# Sixteen trials on a nanobody against the transcriptional regulator WhiB

The target is the transcriptional regulator WhiB from Actinomycetota, and the binder is a nanobody.

Target sequence: MAALPDDSWEHKAACRGPQSQVFFPPPRFERKDEKLSREGRAKAICGQCSVIKDCLSYALDIREPHGIWGGANEAERRQVLLTRDIQAAS

Starting nanobody: QVQLVESGGGLVQVGGSLRLSCVVSGSISSNFGIGWYRQAPGKRREMVADILVFDYTLYAGSVKGRFTISRDNAKKTSYLQMNNVKPEDTGVYYCRLLDDDDYWGQGTQVTVSS

A model of the two together, with the target as the first chain:
Amino acid sequence: MAALPDDSWEHKAACRGPQSQVFFPPPRFERKDEKLSREGRAKAICGQCSVIKDCLSYALDIREPHGIWGGANEAERRQVLLTRDIQAAS
Amino acid sequence: QVQLVESGGGLVQVGGSLRLSCVVSGSISSNFGIGWYRQAPGKRREMVADILVFDYTLYAGSVKGRFTISRDNAKKTSYLQMNNVKPEDTGVYYCRLLDDDDYWGQGTQVTVSS
């Protein structure tokens, strides 16, 4: 979604379809039930994606702060990165 | 709203095995990542293992190779298989959702004895 240097998986990604907006928070206040519903729809699309692991790995490698990538939201990716950083330092 | 309940704790001998469970219930429309943490007496709560919805897993160095995290999305349950347990593994084990809300279970006690 953001970077250009490795695009072989990007053209196969299910999230490039007409529902691409569900992967990002809207520019307005979002109630918790709206967020859960939107993220549920995005994660369901990711679950059917043939390149889901590539998408997640890319987002983690570039430390993408926004949206749902590879079935993981912003908070999930932040927790994963924190753990990886601790392991790298030890 | 959302509740997490840990179970499976108890007394286990050094070198033994124990399996913990974390059941997520309540008004939740999708599966989320699950983290397991533990807290020994007098120490801060520490990460043990994380699992994302599509089986991406991470482990603390102190448990890697001995503990295995897994999940059953249909049951909204995460499992922590603890093998070759050591006295250092004694503590209260908690699960939590890896999302914007800070949902934690009440914890389950694991005690490793010789």

Every structure and every verdict on binding below was computed from modelled interfaces, not measured at the bench. Residues are numbered sequentially along each chain shown.

Trial 1. The first swap was p.Leu52Ser, in the binder's CDR2. Leu52 packed against Glu76 and Val80 of the target. In this binder, p.Leu52Ser was predicted to reduce binding, so the starting design remained the baseline. The model gave no placement of Ser52 reliable enough to read contacts from. A likely reason is that serine, small and polar, offers Val80 far less greasy surface than leucine.

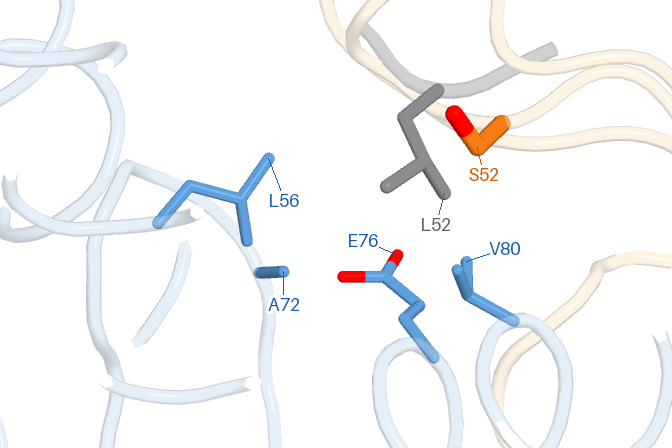
Close-up of p.Leu52Ser, with the old side chain in gray, the new one in orange and the target's Leu56, Ala72, Glu76 and Val80 in blue. The close-ups each come from a single predicted structure, whose polar contacts are dashed; the discussion ignores those that don't recur across predictions.

Trial 2. The same binder position took a different side chain in p.Leu52Lys, again replacing the leucine that lay against the target's Glu76 and Val80. Here's the takeaway for p.Leu52Lys: binding was predicted to deteriorate, and the baseline stood. Lys52 could not be placed with confidence either. Its positive charge might in principle have suited Glu76, but a charged side chain is probably a poor replacement for leucine beside Val80.

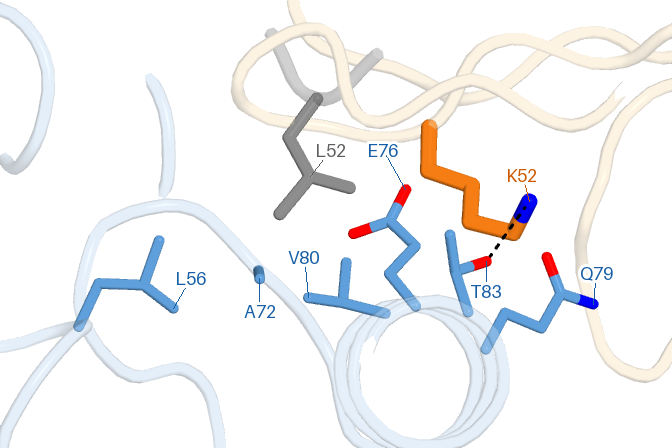
Close-up of p.Leu52Lys near the target's Leu56, Ala72, Glu76, Gln79, Val80 and Thr83.

Trial 3. Change: p.Tyr56Leu, also in CDR2, where the binder's Tyr56 packed against Leu56, Leu60 and Val80 of the target. Predicted effect on the binder's hold on the target: looser. The baseline was unchanged. No dependable contacts could be read for the new leucine. Leucine is greasy too, so the loss may reflect the missing aromatic ring and hydroxyl of tyrosine.

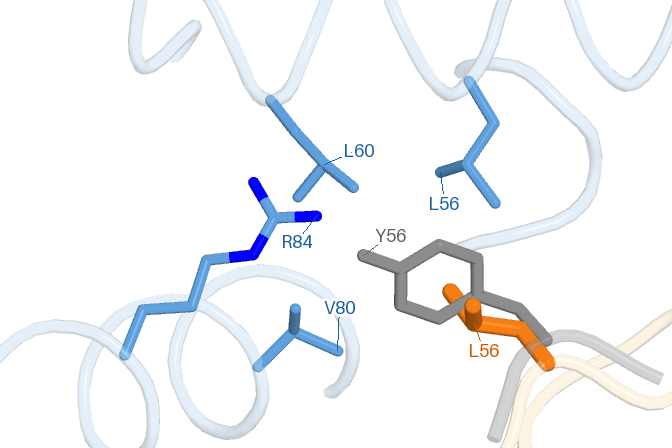
Close-up of p.Tyr56Leu near the target's Leu56, Leu60, Val80 and Arg84.

Trial 4. Next came p.Phe32Leu, in CDR1. Phe32 packed against the target's Leu36. In this binder, p.Phe32Leu was predicted to boost binding by a large margin, and the design carrying it became the new baseline. Leu32 now lay against Glu76, while the binder's Leu52 gained contact with Leu56 and its Phe54 with Lys43. The smaller side chain may have let neighbouring residues settle closer, though these contacts alone don't explain so large a gain.

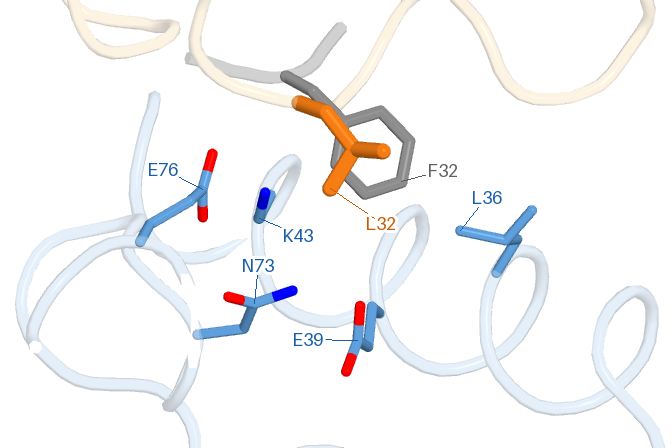
Close-up of p.Phe32Leu near the target's Leu36, Glu39, Lys43, Asn73 and Glu76.

Trial 5. Two CDR2 swaps came together: p.Asp50Thr and p.Leu52Phe. Asp50 hydrogen-bonded to the target's Thr83, and Leu52 packed against Leu56, Glu76 and Val80. Here's the takeaway for p.Asp50Thr with p.Leu52Phe: binding was predicted to deteriorate, and the baseline was kept. Thr50 made only a faint contact with Val80. Phe52 kept Leu56 and Val80 and added Ala72, but gave up Glu76. Losing the hydrogen bond of Asp50 may have hurt, but the pair was not separated, so neither swap can be blamed alone.

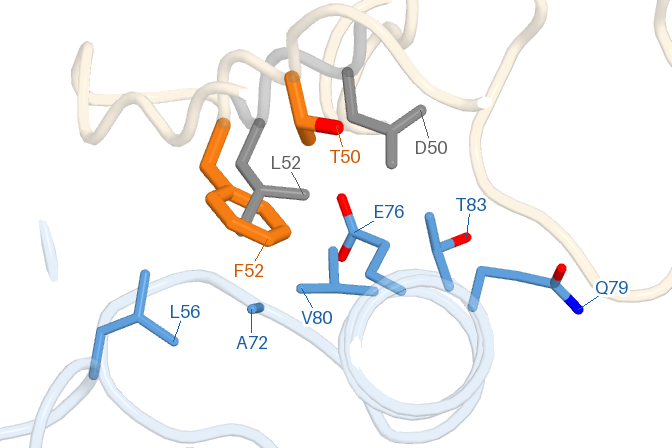
Close-up of p.Asp50Thr and p.Leu52Phe near the target's Leu56, Ala72, Glu76, Gln79, Val80 and Thr83.

Trial 6. Change: p.Phe54Leu and p.Leu58Met, both in CDR2. Phe54 packed against the target's Lys43, Cys46, Gly47, Ile52 and Gly71; Leu58 packed against Val80 and Thr83. Predicted effect on the binder's hold on the target: much looser. The baseline stayed put. The whole pose shifted, leaving Leu54 with only Ile52 and Met58 with only Thr83. The binder's Asp99 paired with Lys43 but also sat near the like-charged Glu39. Leucine's smaller, non-aromatic side chain probably covers less of the target than phenylalanine, though the two swaps' effects remain entangled.

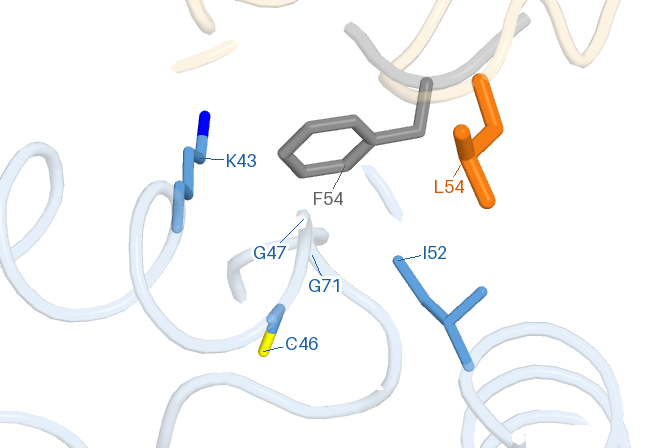
Close-up of p.Phe54Leu near the target's Lys43, Cys46, Gly47, Ile52 and Gly71.

Trial 7. This pair joined p.Asp55Tyr in CDR2 with p.Leu98Ile in CDR3. Asp55 had no steady contact with the target, while Leu98 packed against Glu76 and Gln79. In this binder, p.Asp55Tyr with p.Leu98Ile was predicted to boost binding, and the double variant became the baseline. Tyr55 now packed against Ile52 and Lys53, whereas Ile98 kept the same two partners as before. Asp50 hydrogen-bonded to Gln79, and the binder's Tyr103 reached Lys32. The added aromatic surface at 55 may have helped, but the trial doesn't divide the credit.

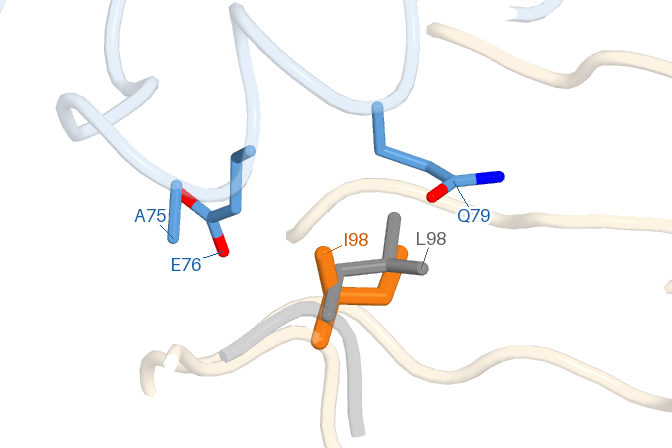
Close-up of p.Leu98Ile near the target's Ala75, Glu76 and Gln79.

Trial 8. The single swap was p.Leu58Ile, in CDR2, at a leucine packed against the target's Val80 and Thr83. Here's the takeaway for p.Leu58Ile: binding was predicted to improve, and the baseline moved to this design. Ile58 kept Thr83 but no longer touched Val80. The contacts therefore don't explain the gain; isoleucine is just as greasy as leucine, only differently shaped.

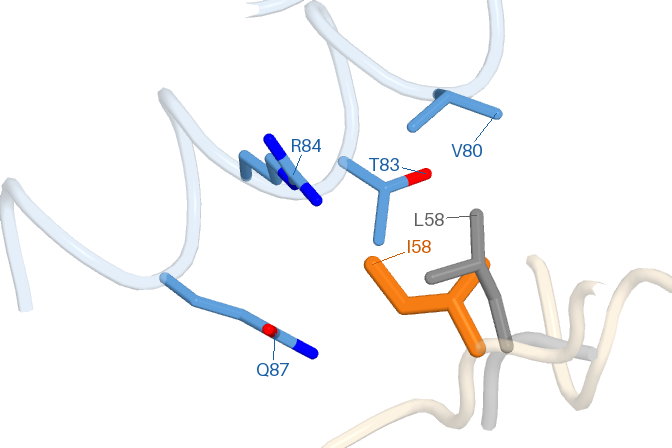
Close-up of p.Leu58Ile near the target's Val80, Thr83, Arg84 and Gln87.

Trial 9. Change: p.Asn31Val in CDR1 and p.Asp101Tyr in CDR3. The backbone of Asn31 hydrogen-bonded to the target's Lys43, and Asp101 formed a salt bridge with Lys32. Predicted effect on the binder's hold on the target: much looser. The baseline held. Val31 made only faint contact with Gly40 and Lys43, and Tyr101 packed against Lys32 without a charge to pair with it. The binder's Asp99 also lost its salt bridge with Lys32. Weaker charge pairing is a plausible cause, but this pair alone can't show which swap mattered.

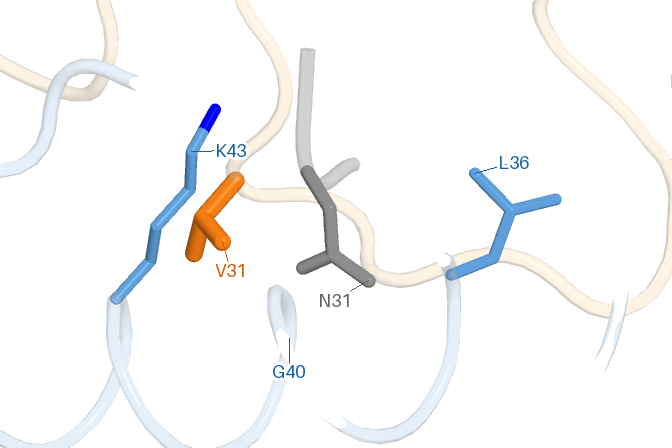
Close-up of p.Asn31Val near the target's Leu36, Gly40 and Lys43.

Trial 10. Here p.Asp101Tyr was made alone, again replacing the aspartate paired with the target's Lys32. In this binder, p.Asp101Tyr was predicted to reduce binding by a large margin, so the baseline did not change. Tyr101 still packed against Lys32, but Asp99 switched its salt bridge from Lys32 to Lys35 and came near the like-charged Glu39. The swap is thus enough for a large predicted loss without any change at 31, probably because tyrosine lacks aspartate's negative charge.

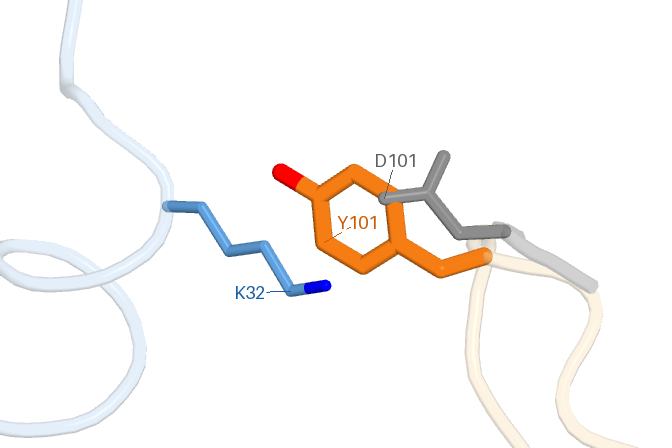
Close-up of p.Asp101Tyr beside the target's Lys32.

Trial 11. At the same CDR3 position, p.Asp101Trp replaced the aspartate and its salt bridge to the target's Lys32. Here's the takeaway for p.Asp101Trp: binding was predicted to deteriorate sharply, and the baseline was retained. Trp101 packed against Lys32, and Asp99 again turned to Lys35 and approached Glu39. As with tyrosine, a large aromatic side chain apparently did not make up for the lost charge.

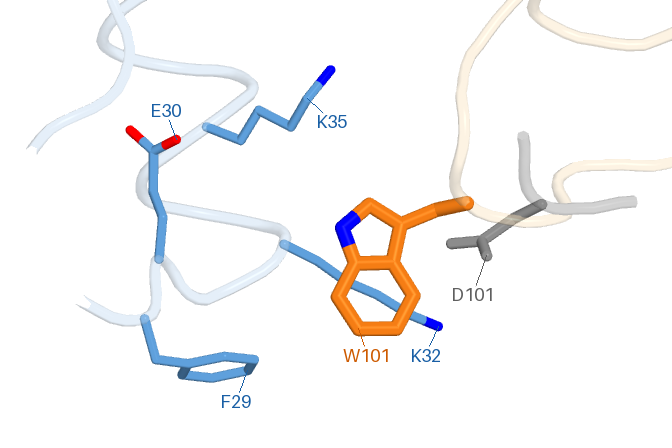
Close-up of p.Asp101Trp near the target's Phe29, Glu30, Lys32 and Lys35.

Trial 12. Change: p.Leu32Ser in CDR1 and p.Asp101Tyr in CDR3. In the baseline, Leu32 packed against the target's Leu36 and Asp101 formed its salt bridge with Lys32. Predicted effect on the binder's hold on the target: looser. The baseline carried on. Ser32 made only faint contacts, while the side chain of Tyr101 hydrogen-bonded to the backbone of Glu30 and packed against Arg31, Lys32 and Lys35. Those extra contacts did not rescue the design, perhaps because the negative charge was still missing. The share due to serine is unknown.

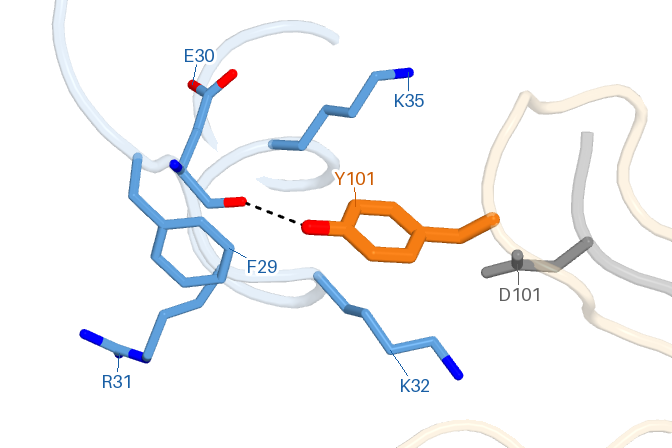
Close-up of p.Asp101Tyr near the target's Phe29, Glu30, Arg31, Lys32 and Lys35.

Trial 13. The swap was p.Phe54Ile, in CDR2, where Phe54 packed against the target's Lys43, Gly47, Ile52 and Gly71. In this binder, p.Phe54Ile was predicted to reduce binding by a large margin, leaving the baseline as it was. Ile54 held no steady contact with the target. Asn31, Val53 and Ile58 of the binder picked up new contacts, but Leu32 lost Leu36 and Met47 lost Thr83. Isoleucine is probably too small to replace the broad aromatic ring.

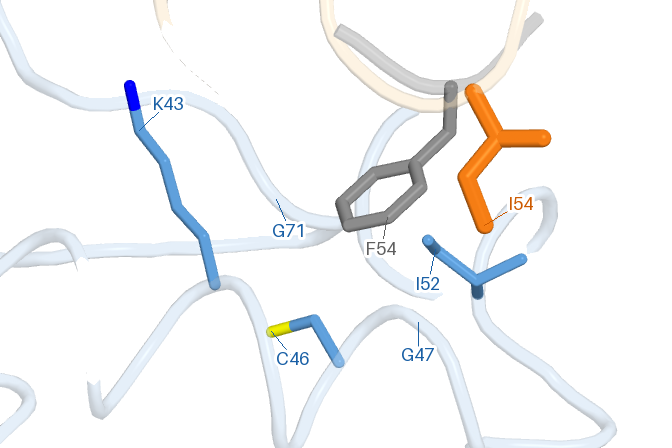
Close-up of p.Phe54Ile near the target's Lys43, Cys46, Gly47, Ile52 and Gly71.

Trial 14. Two neighbours in CDR2 changed together: p.Phe54Ile and p.Tyr55Phe. Phe54 had the contacts described in the previous trial, and Tyr55 packed against the target's Lys53 and Leu56. Here's the takeaway for p.Phe54Ile with p.Tyr55Phe: binding was predicted to deteriorate sharply, and the baseline survived. Ile54 again found no steady partner, though Phe55 packed against Ile52, Lys53 and Leu56. Since p.Phe54Ile alone gave a large predicted loss, this result says little about phenylalanine at 55.

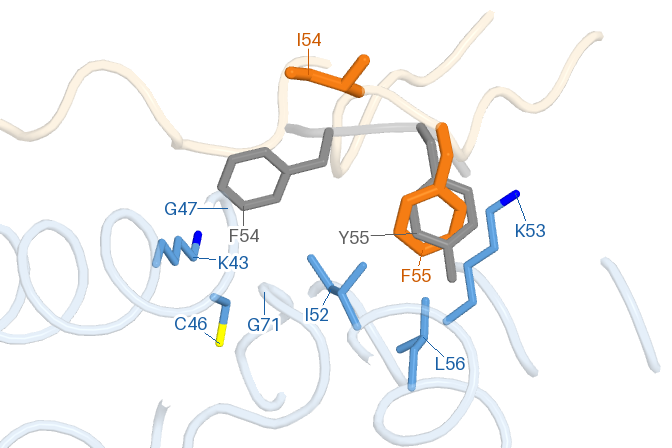
Close-up of p.Phe54Ile and p.Tyr55Phe near the target's Lys43, Cys46, Gly47, Ile52, Lys53, Leu56 and Gly71.

Trial 15. Change: p.Asn31Ser in CDR1 and p.Asp99Asn in CDR3. The backbone of Asn31 hydrogen-bonded to the target's Lys43, and Asp99 formed a salt bridge with Lys32. Predicted effect on the binder's hold on the target: much looser. The baseline remained in place. Neither new side chain could be positioned reliably. Asparagine has no negative charge to offer Lys32, which may have contributed, but the two swaps were not tested apart.

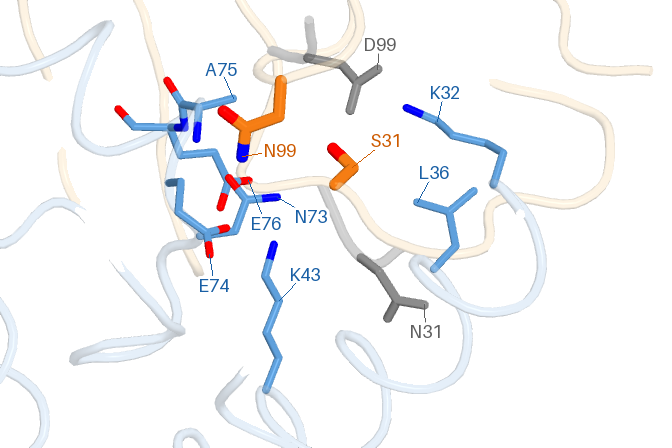
Close-up of p.Asn31Ser and p.Asp99Asn, laid onto the earlier design's pose, near the target's Lys32, Leu36, Lys43, Asn73, Glu74, Ala75 and Glu76.

Trial 16. This pair was p.Val53Met and p.Tyr55Lys, both in CDR2. Val53 only grazed the target's Lys43 and Glu76, while Tyr55 packed against Lys53 and Leu56. In this binder, p.Val53Met with p.Tyr55Lys was predicted not to alter binding appreciably, and the baseline was not replaced. Met53 packed against Lys43, but Lys55 had no steady contact. A gain at 53 may have offset a loss at 55, though the pair can't confirm it.

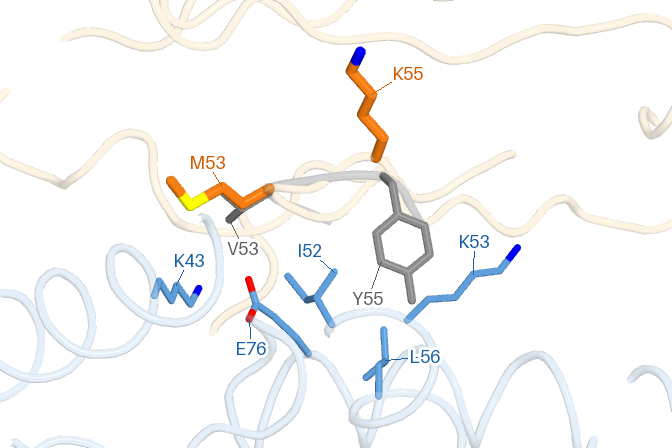
Close-up of p.Val53Met and p.Tyr55Lys near the target's Lys43, Ile52, Lys53, Leu56 and Glu76.

The best design overall was therefore the one from trial 8, carrying p.Phe32Leu, p.Asp55Tyr, p.Leu58Ile and p.Leu98Ile. Its predicted binding was far better than that of the start.

Final nanobody: QVQLVESGGGLVQVGGSLRLSCVVSGSISSNLGIGWYRQAPGKRREMVADILVFYYTIYAGSVKGRFTISRDNAKKTSYLQMNNVKPEDTGVYYCRLIDDDDYWGQGTQVTVSS

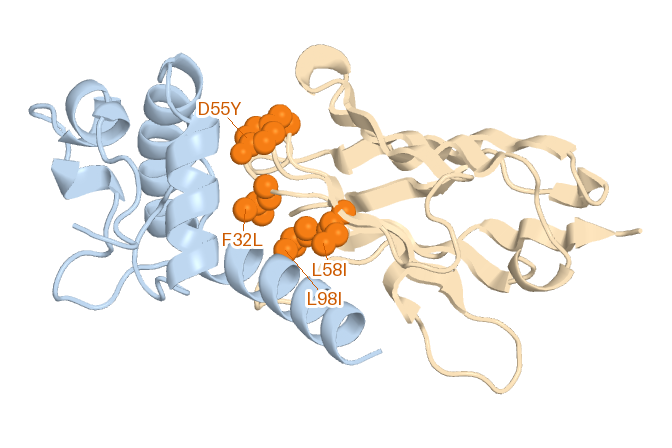
The whole final complex, with the target in pale blue, the binder in pale orange and the side chains that differ from the start as orange spheres.

## What this target wants from a binder

The predictions favor a greasy, aromatic CDR2 alongside a negatively charged CDR3. Phenylalanine at binder position 54 is the clearest CDR2 need: it covers the target's Lys43, Gly47, Ile52 and Gly71, and isoleucine alone was predicted to cost a great deal. Position 52 favors leucine over serine or lysine, and position 56 favors tyrosine over leucine. At 58, isoleucine was preferred to leucine, for reasons the contacts don't reveal.

In CDR3, Asp101 should keep its negative charge facing Lys32; tyrosine and tryptophan both touched that lysine, yet both were predicted to bind far worse. Asp99 pairs with Lys32 too, but its importance is less certain because it was changed only alongside Asn31. In CDR1, leucine at 32 was strongly preferred to phenylalanine.

Other positions leave open questions. Tyrosine at 55 arrived with isoleucine at 98, and lysine at 55 was tolerated alongside methionine at 53, so 55 may be flexible. Asp50 and Asn31 make hydrogen bonds worth keeping, though neither was tested alone. Above all, the predictions advise against shrinking the aromatic side chain at 54 or trading the charge at 101 for bulk.